A lone tryptophan sits among alanines and glutamates on a helix of the HicB family antitoxin, part of a type II toxin-antitoxin system from Bacillota. That helix, a neighbouring strand and nearby loops form the site for the nanobody studied here.

Target sequence: MKTLNDYMKMAYRMEIVEDKEEGGYVVSYPDLPGCITCGETIEAAVANAVDAKKAWIEAALEEEIEIHEPDNLEEDSGPFKLRIPRSLHR

Starting nanobody: QVKLEESGGGLVQAGGSLRLSCAASGSVKGINLIGWFRQAPGKEREFVADIWTHSGRTYYADSVKGRFTIYRDNYKNTVYLQMNSLKPEDTAVYYCNARSLLFGKEYWGQGTQVTVSS

In silico complex, binder last:
């Protein structure tokens, strides 16, 4: 079975939303339900989110809760896989 | 799988201070926030304050802003509620509450009585 280190290496996407009412930023992982935190700056929120991801996975492994892996599901919607252009000498 | 143990309640005169403690144990890594609710006799339980476990961000009910401060120790398993400038309307049983989005559960302590006399 996969370990904490295995999951921490996977590319789980983050969603970052500014909280205009209370200030700061909220970060969640769409593929890890309930893995959410915040921070006063984007940098702090992302750092807190990495810490939250570790804790979420540790708790899920401890309680034997299924952990979904991040991927672009091909049955989902269509044949596309969007990639950000690499470097650039453009 | 999470247990919460409150302490620090008691009797105090109006204007006084108390500090409540909530020690969490068990599967605490899955907890997103820990906080306090209170229930006065004949009333519904109401939110007081909470703190997010990874960011440390806090939220307060309007009725306690400026008088109560929630914080946690460096080990993040104990949450405190410092209650200053206490009023008779703060009299209630105070309950520690922990919420886990991963487990889809809330956890409650047994409560600690706070009584503020005139």
């Amino acid at each position: 079975m996969k370990t904490l280190n295995d999951y921490m290496k996977m590319a789980y996407r983050m969603e970052i939303v500014e909280d205009k009412e209370e200030g700061g930023y909220v970060v969640s992982y769409p593929d890890l339900p309930g893995c959410i935190t915040c921070g006063e700056t984007i940098e702090a929120a992302v750092a807190n989110a990495v810490d939250a991801k570790k804790a979420w996975i540790e708790a899920a492994l401890e309680e034997e809760i299924e952990i979904h892996e991040p991927d672009n599901l091909e049955e989902d919607s269509g044949p596309f896989k969007l990639r950000i252009p690499r470097s650039l000498h453009r | 799988q999470v247990k919460l143990e409150e302490s620090g309640g008691g009797l105090v005169q109006a204007g006084g201070s108390l500090r409540l403690s909530c020690a969490a144990s068990g599967s605490v890594k899955g907890i997103n926030l820990i906080g306090w609710f209170r229930q006065a006799p004949g009333k519904e339980r109401e939110f007081v304050a909470d703190i997010w476990t990874h960011s440390g961000r806090t939220y307060y009910a309007d009725s306690v802003k400026g008088r109560f401060t929630i914080y946690r120790d460096n080990y993040k398993n104990t949450v405190y509620l410092q209650m200053n400038s206490l009023k008779p309307e703060d009299t209630a049983v105070y309950y520690c509450n922990a919420r886990s989005l991963l487990f889809g559960k809330e956890y409650w302590g047994q409560g600690t009585q706070v009584t503020v006399s005139s």

At the start, the binder's CDR1 meets the helix glutamates E58 and E63, CDR2 lies against I36 and C38 of the strand, and CDR3 covers a nonpolar patch around the tryptophan, W56. Numbering is sequential along each chain and follows no antibody scheme. All structures and binding effects here come from computation, not measurement. Each step makes one or more replacements in the baseline, the best design so far.

## Step 1: W52->F

The predicted effect of W52->F in CDR2 is negative. The tryptophan rests on the target's I36, while the variant cannot be placed with confidence. The smaller ring may cover too little of the strand.

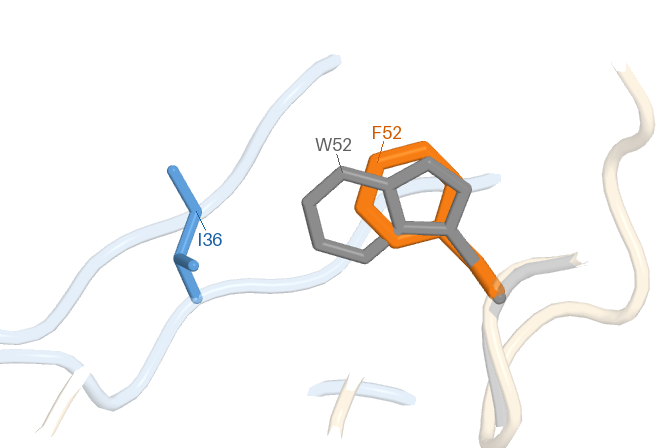
W52->F overlaid on the earlier pose beside I36, with the old side chain gray, the new one orange and target residues blue. Only one of the repeated predictions is pictured each time, with dashes for its possible hydrogen bonds; only those that persist from model to model count as bonds in the text.

## Step 2: F103->W

F103->W in CDR3 scores below the baseline. The phenylalanine lies against the target's E63 and I65, and no reliable pose emerges with tryptophan, whose larger ring may fit this spot poorly.

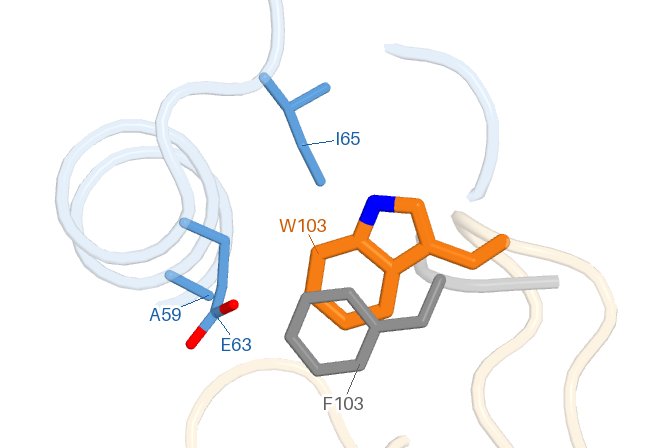
F103->W overlaid on the earlier pose, with target residues A59, E63 and I65.

## Step 3: N32->Q

With N32->Q in CDR1, predicted affinity is lower. The asparagine hydrogen-bonds to the target backbone at G34. Glutamine carries the same amide one carbon farther out, so reach may matter, although the variant's position is uncertain.

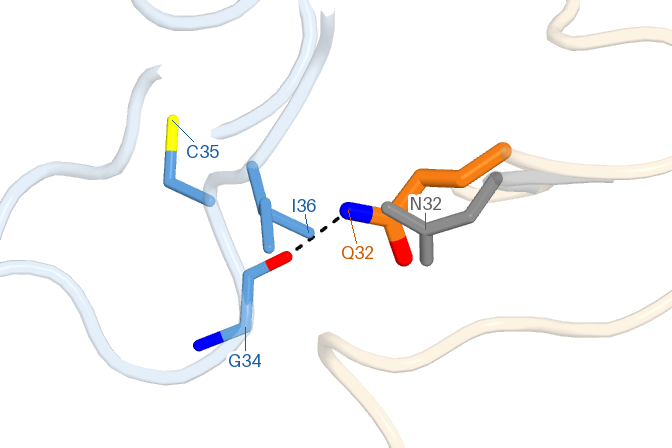
N32->Q beside target residues G34, C35 and I36.

## Step 4: H54->S

H54->S in CDR2 is predicted to destabilize the complex. The histidine hydrogen-bonds to the target's D51 and leans on both D51 and A52. Serine gives no dependable pose, and is perhaps too short to fill that space.

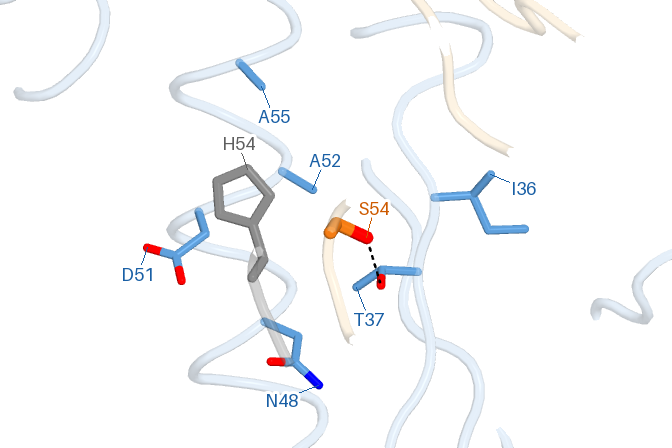
H54->S among target residues T37, N48, D51, A52 and A55.

## Step 5: S27->L/L102->Y/F103->H

Together, S27->L/L102->Y/F103->H lower the predicted affinity. In the baseline, S27 hydrogen-bonds to the target's E63, L102 nestles against W56, A59, A60 and I65, and F103 adjoins E63 and I65. The replacements remove a hydrogen-bond donor from CDR1 and bring polar groups to a largely nonpolar patch. The variant has no clear pose, and the loss cannot be assigned to any one change.

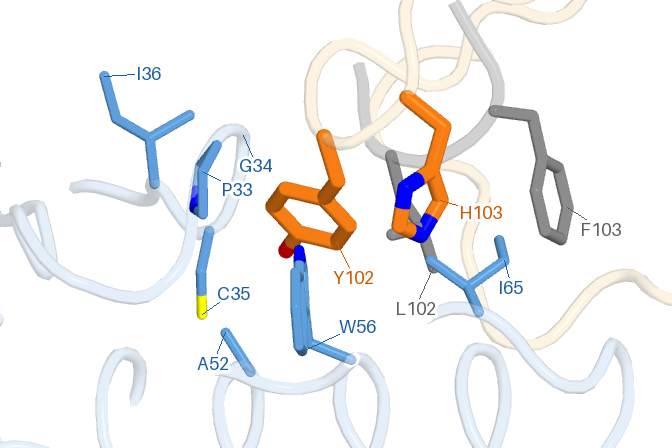
L102->Y/F103->H overlaid on the earlier pose, with target residues including G34, W56 and I65.

## Step 6: H54->F

The predicted effect of H54->F is positive, and the variant becomes the baseline. Phenylalanine gives up the hydrogen bond to the target's D51, but still lies against D51 and A52 and now reaches A55. Covering these small nonpolar side chains seems to outweigh the lost bond.

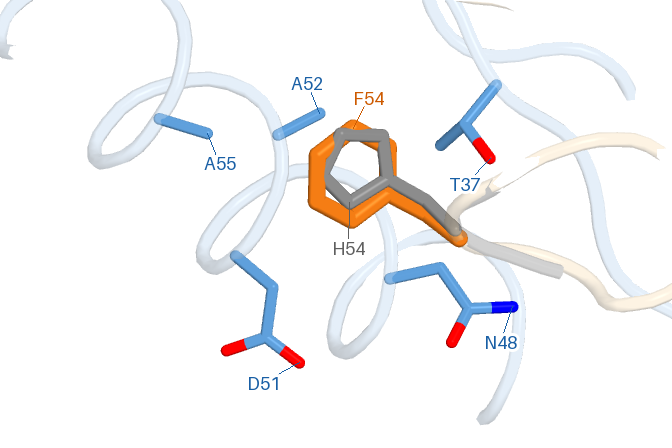
H54->F with the old binder overlaid on the new pose, near target residues D51, A52 and A55.

## Step 7: S55->P/R57->L/Y59->R

S55->P/R57->L/Y59->R, all in CDR2, scores far below the baseline. Beforehand, S55 and R57 both touch the target's C38, and Y59 grazes E22. R57 also forms a salt bridge with D19 and a hydrogen bond to the G23 backbone, neither of which a leucine side chain can supply. Proline may distort the loop as well, but no trustworthy pose is available to test either idea.

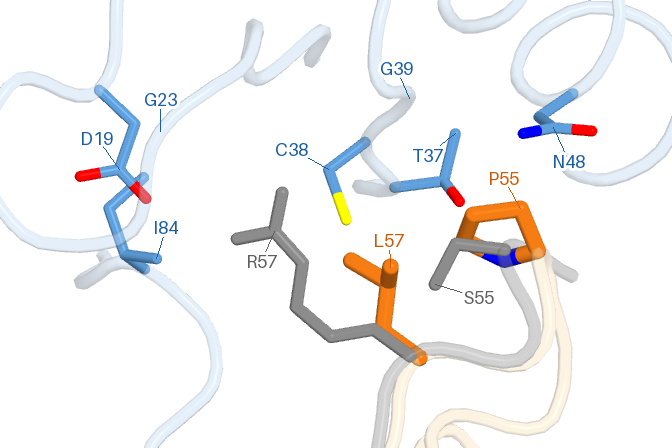
S55->P/R57->L overlaid on the earlier pose, with target residues including D19, G23 and C38.

## Step 8: F54->T

Predicted affinity is lower with F54->T. The ring that spans the target's D51, A52 and A55 gives way to a short, branched side chain, and the binder's placement becomes uncertain. In this version of CDR2, threonine apparently cannot make up for the lost surface.

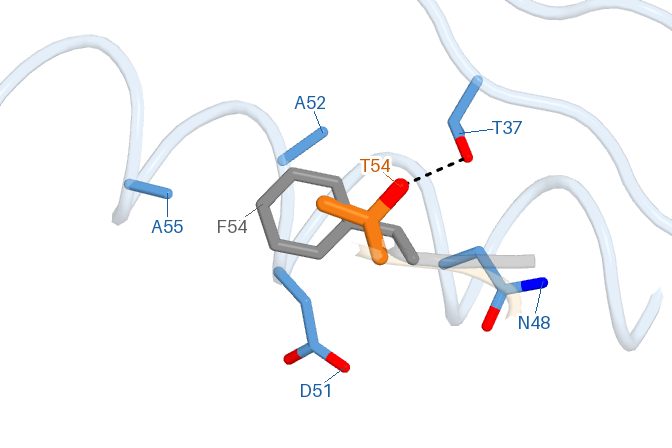
F54->T among target residues T37, N48, D51, A52 and A55.

## Step 9: G30->K/F54->L/L101->F

G30->K/F54->L/L101->F is predicted to destabilize the complex greatly. In the baseline, G30 just brushes the target's A59, F54 covers the helix, and L101 rests on G34. Added bulk at positions 30 and 101 could crowd the interface while position 54 loses its ring. The variant finds no convincing pose, and these effects cannot be separated.

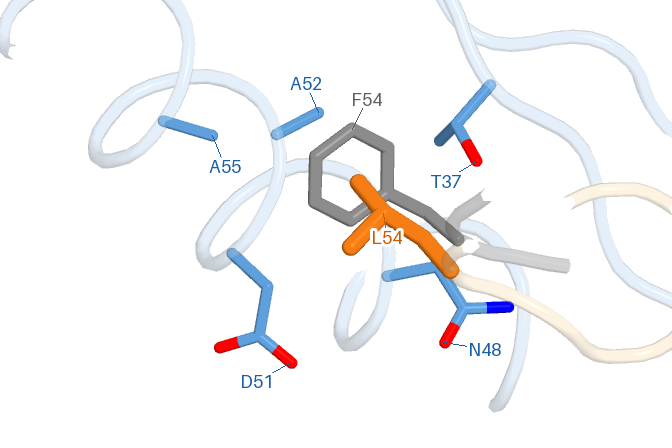
F54->L among target residues T37, N48, D51, A52 and A55.

## Step 10: G56->P

With G56->P in CDR2, predicted affinity is much higher, and the replacement is carried forward. Glycine makes no lasting contact, and proline only grazes the target's N48. The larger changes are nearby: the binder's W52 now also lies on T37 and C38, and the backbone of F54 hydrogen-bonds to T37. Proline restricts a backbone that glycine leaves flexible, so it plausibly holds the loop in a shape that matches the target strand.

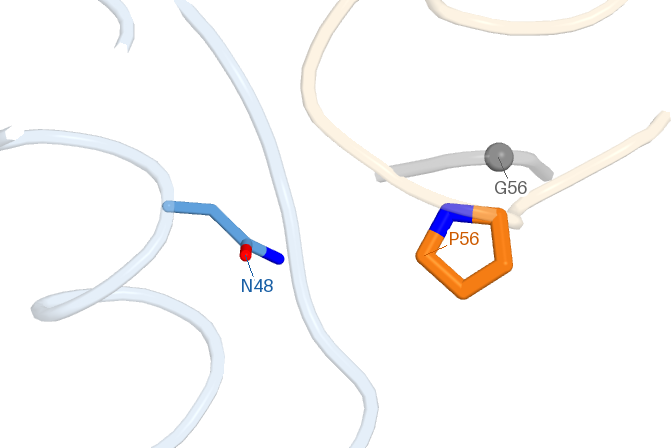
G56->P beside target residue N48.

## Step 11: K29->R/S55->Y/R57->N

The predicted effect of K29->R/S55->Y/R57->N is strongly negative. K29 lies along the target's A55 and forms a salt bridge with E58. S55 and R57 both touch C38, and hydrogen-bond to the backbones of C38 and G23 respectively. Arginine preserves the charge at position 29, but tyrosine may be too large for the serine's place and asparagine too short to reach G23. Without a reliable pose, the cause stays open.

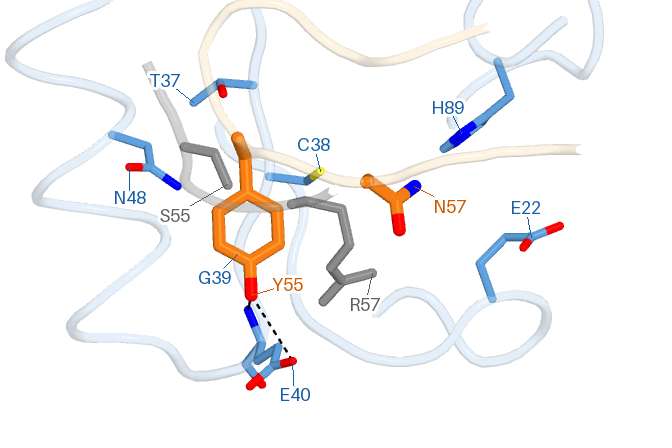
S55->Y/R57->N with target residues including E22, T37, C38, G39 and E40.

## Step 12: F103->Q

F103->Q scores below the baseline. Where phenylalanine presses against the target's E63 and I65, glutamine loses I65 and only skims E63. A flexible polar amide is probably a poor partner for the isoleucine.

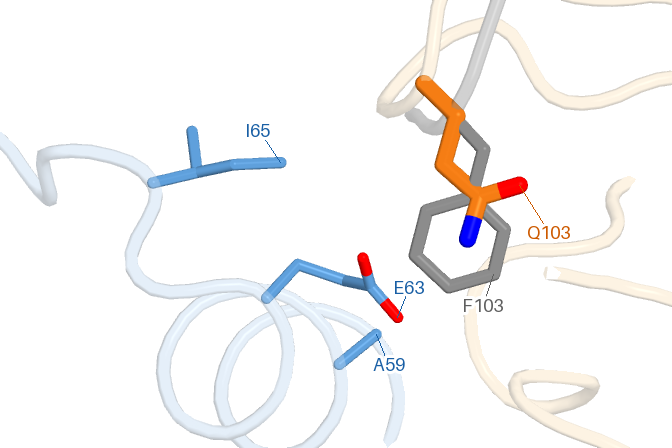
F103->Q with target residues A59, E63 and I65.

## Step 13: S27->H

S27->H in CDR1 gives much lower predicted affinity. Serine touches and hydrogen-bonds to the target's E63, while histidine does so with both E62 and E63. The contacts do not explain the loss, a reminder that an added hydrogen bond need not improve a design.

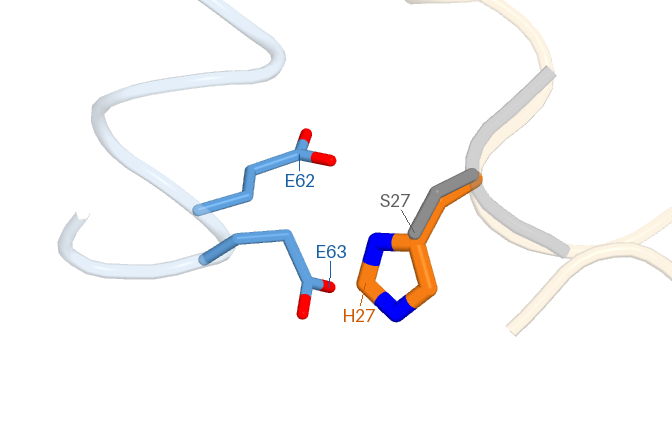
S27->H beside target residues E62 and E63.

## Step 14: R57->T

R57->T is predicted to destabilize the complex. Threonine keeps the contact with the target's C38 but loses the hydrogen bond to the G23 backbone. The short side chain seems to gain nothing in exchange.

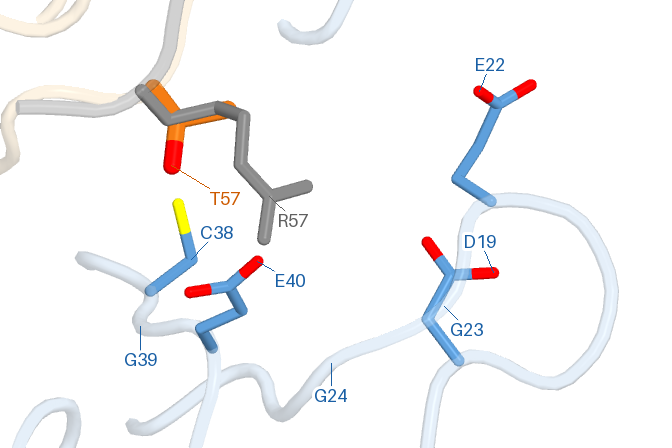
R57->T with target residues including G23, C38, G39 and E40.

## Step 15: F54->E

F54->E scores far below the baseline. The backbone hydrogen bond to the target's T37 survives, as does contact with A52, but packing against D51 and A55 is lost. The new carboxylate also sits close to that of D51, and repulsion probably adds to the cost.

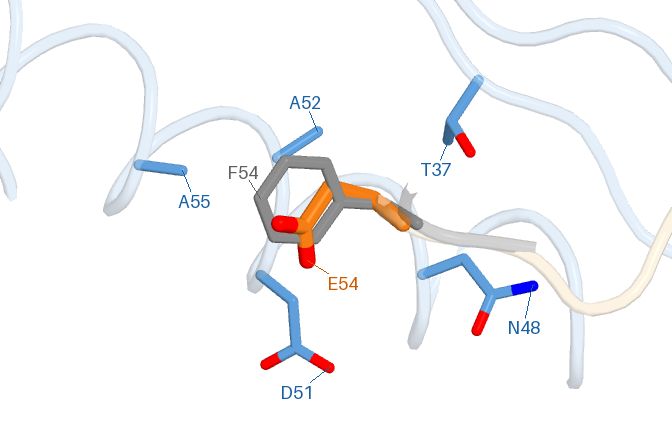
F54->E among target residues T37, N48, D51, A52 and A55.

## Step 16: Y59->P

For Y59->P, the predicted effect is strongly negative. The tyrosine leans on the target's E22, whereas the variant has no well-defined pose. Proline removes both the ring and a backbone NH, and may disturb the binder's own strand at the end of CDR2.

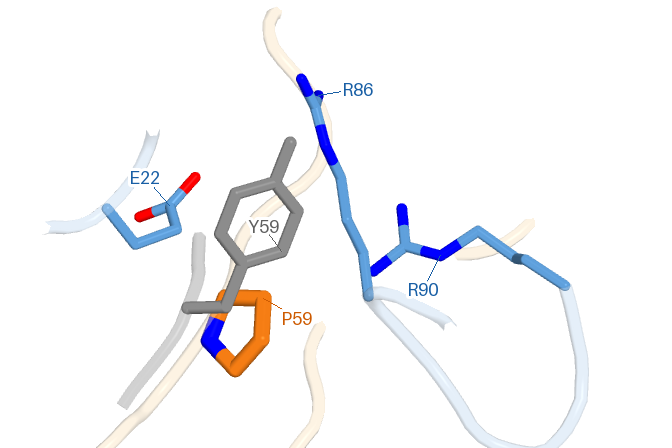
Y59->P with target residues E22, R86 and R90.

## Step 17: F54->T/R57->M/E106->D

F54->T/R57->M/E106->D is predicted to stabilize the complex, and all three replacements enter the baseline. T54 gives up the target's D51 and A55, keeps A52 and the backbone hydrogen bond to T37, and adds a side-chain hydrogen bond to T37. M57 loses the bond to G23 but stretches along C38, G39 and E40. Position 106 in CDR3 makes no persistent contact before or after.

F54->T alone lowers predicted affinity in step 8, before P56 is present. The proline may now position threonine against the strand, or the accompanying replacements may offset a cost. No variant isolates the source of the gain.

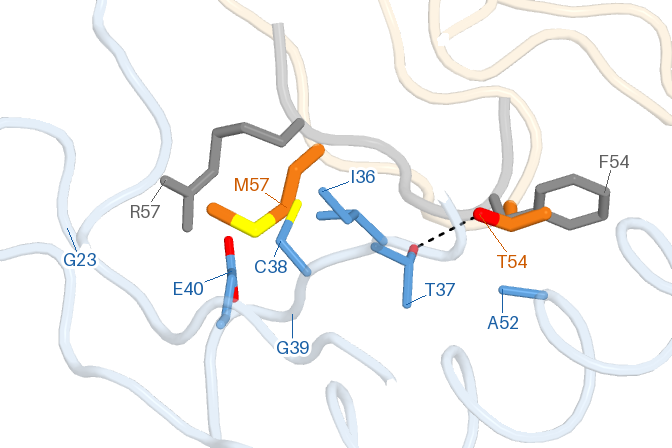
F54->T/R57->M with target residues including T37, C38, G39, E40 and A52.

## Step 18: N32->D/T54->P/F103->I

Predicted affinity is far lower with N32->D/T54->P/F103->I. In the baseline, N32 hydrogen-bonds to the target's G34 backbone, T54 bonds to T37, and F103 covers E63 and I65. Aspartate lacks the donor group of asparagine, proline has neither a hydroxyl nor a backbone NH, and isoleucine has no ring. Any of these could matter, and the variant cannot be placed reliably.

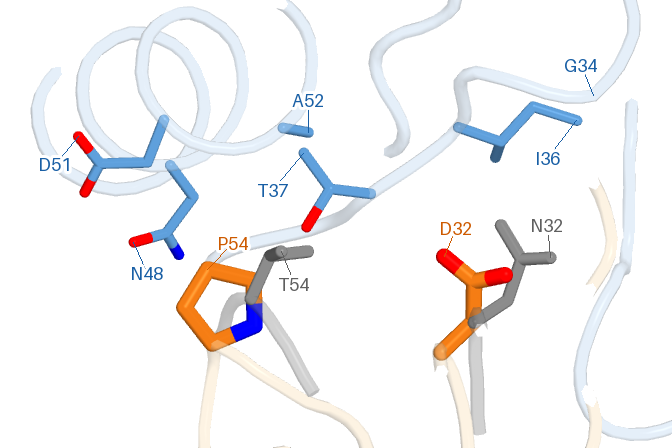
N32->D/T54->P with target residues including G34, I36, T37 and A52.

## The resulting design and its site

The best design overall comes from step 17: QVKLEESGGGLVQAGGSLRLSCAASGSVKGINLIGWFRQAPGKEREFVADIWTTSPMTYYADSVKGRFTIYRDNYKNTVYLQMNSLKPEDTAVYYCNARSLLFGKDYWGQGTQVTVSS

It differs from the start by H54->T/G56->P/R57->M/E106->D. Its predicted affinity is far higher, and its interface is modelled with confidence.

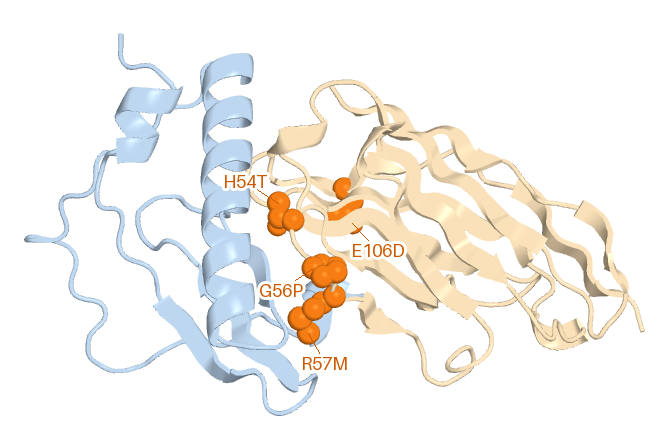
The whole final complex, with the target pale blue, the binder pale orange and side chains that differ from the start as orange spheres.

Along the target strand, the predictions favor a CDR2 shaped to lie against I36, T37 and C38. Proline at binder position 56 brings the largest predicted gain while hardly meeting the target. Around it, the favored design has a broad aromatic ring at 52, a small hydrogen-bonding serine at 55, a long side chain at 57 and a tyrosine at 59 against the target's E22. Position 54 depends on context: phenylalanine suits the helix alanines, while threonine bonds to T37 in the company of P56, M57 and D106.

Along the helix and adjoining loops, the predictions favor the starting residues. In CDR1, these are a small hydrogen-bond donor at 27 for the target's E63, a lysine at 29 for E58 and a short amide at 32 for the G34 backbone. In CDR3, nonpolar L101, L102 and F103 cover G34 and the patch around W56 and I65.

The predictions disfavor a negative charge near the target's D51, as well as histidine at binder position 27, a longer amide at 32, a smaller ring at 52, threonine at 57, proline at 59, and a bulkier or polar side chain at 103.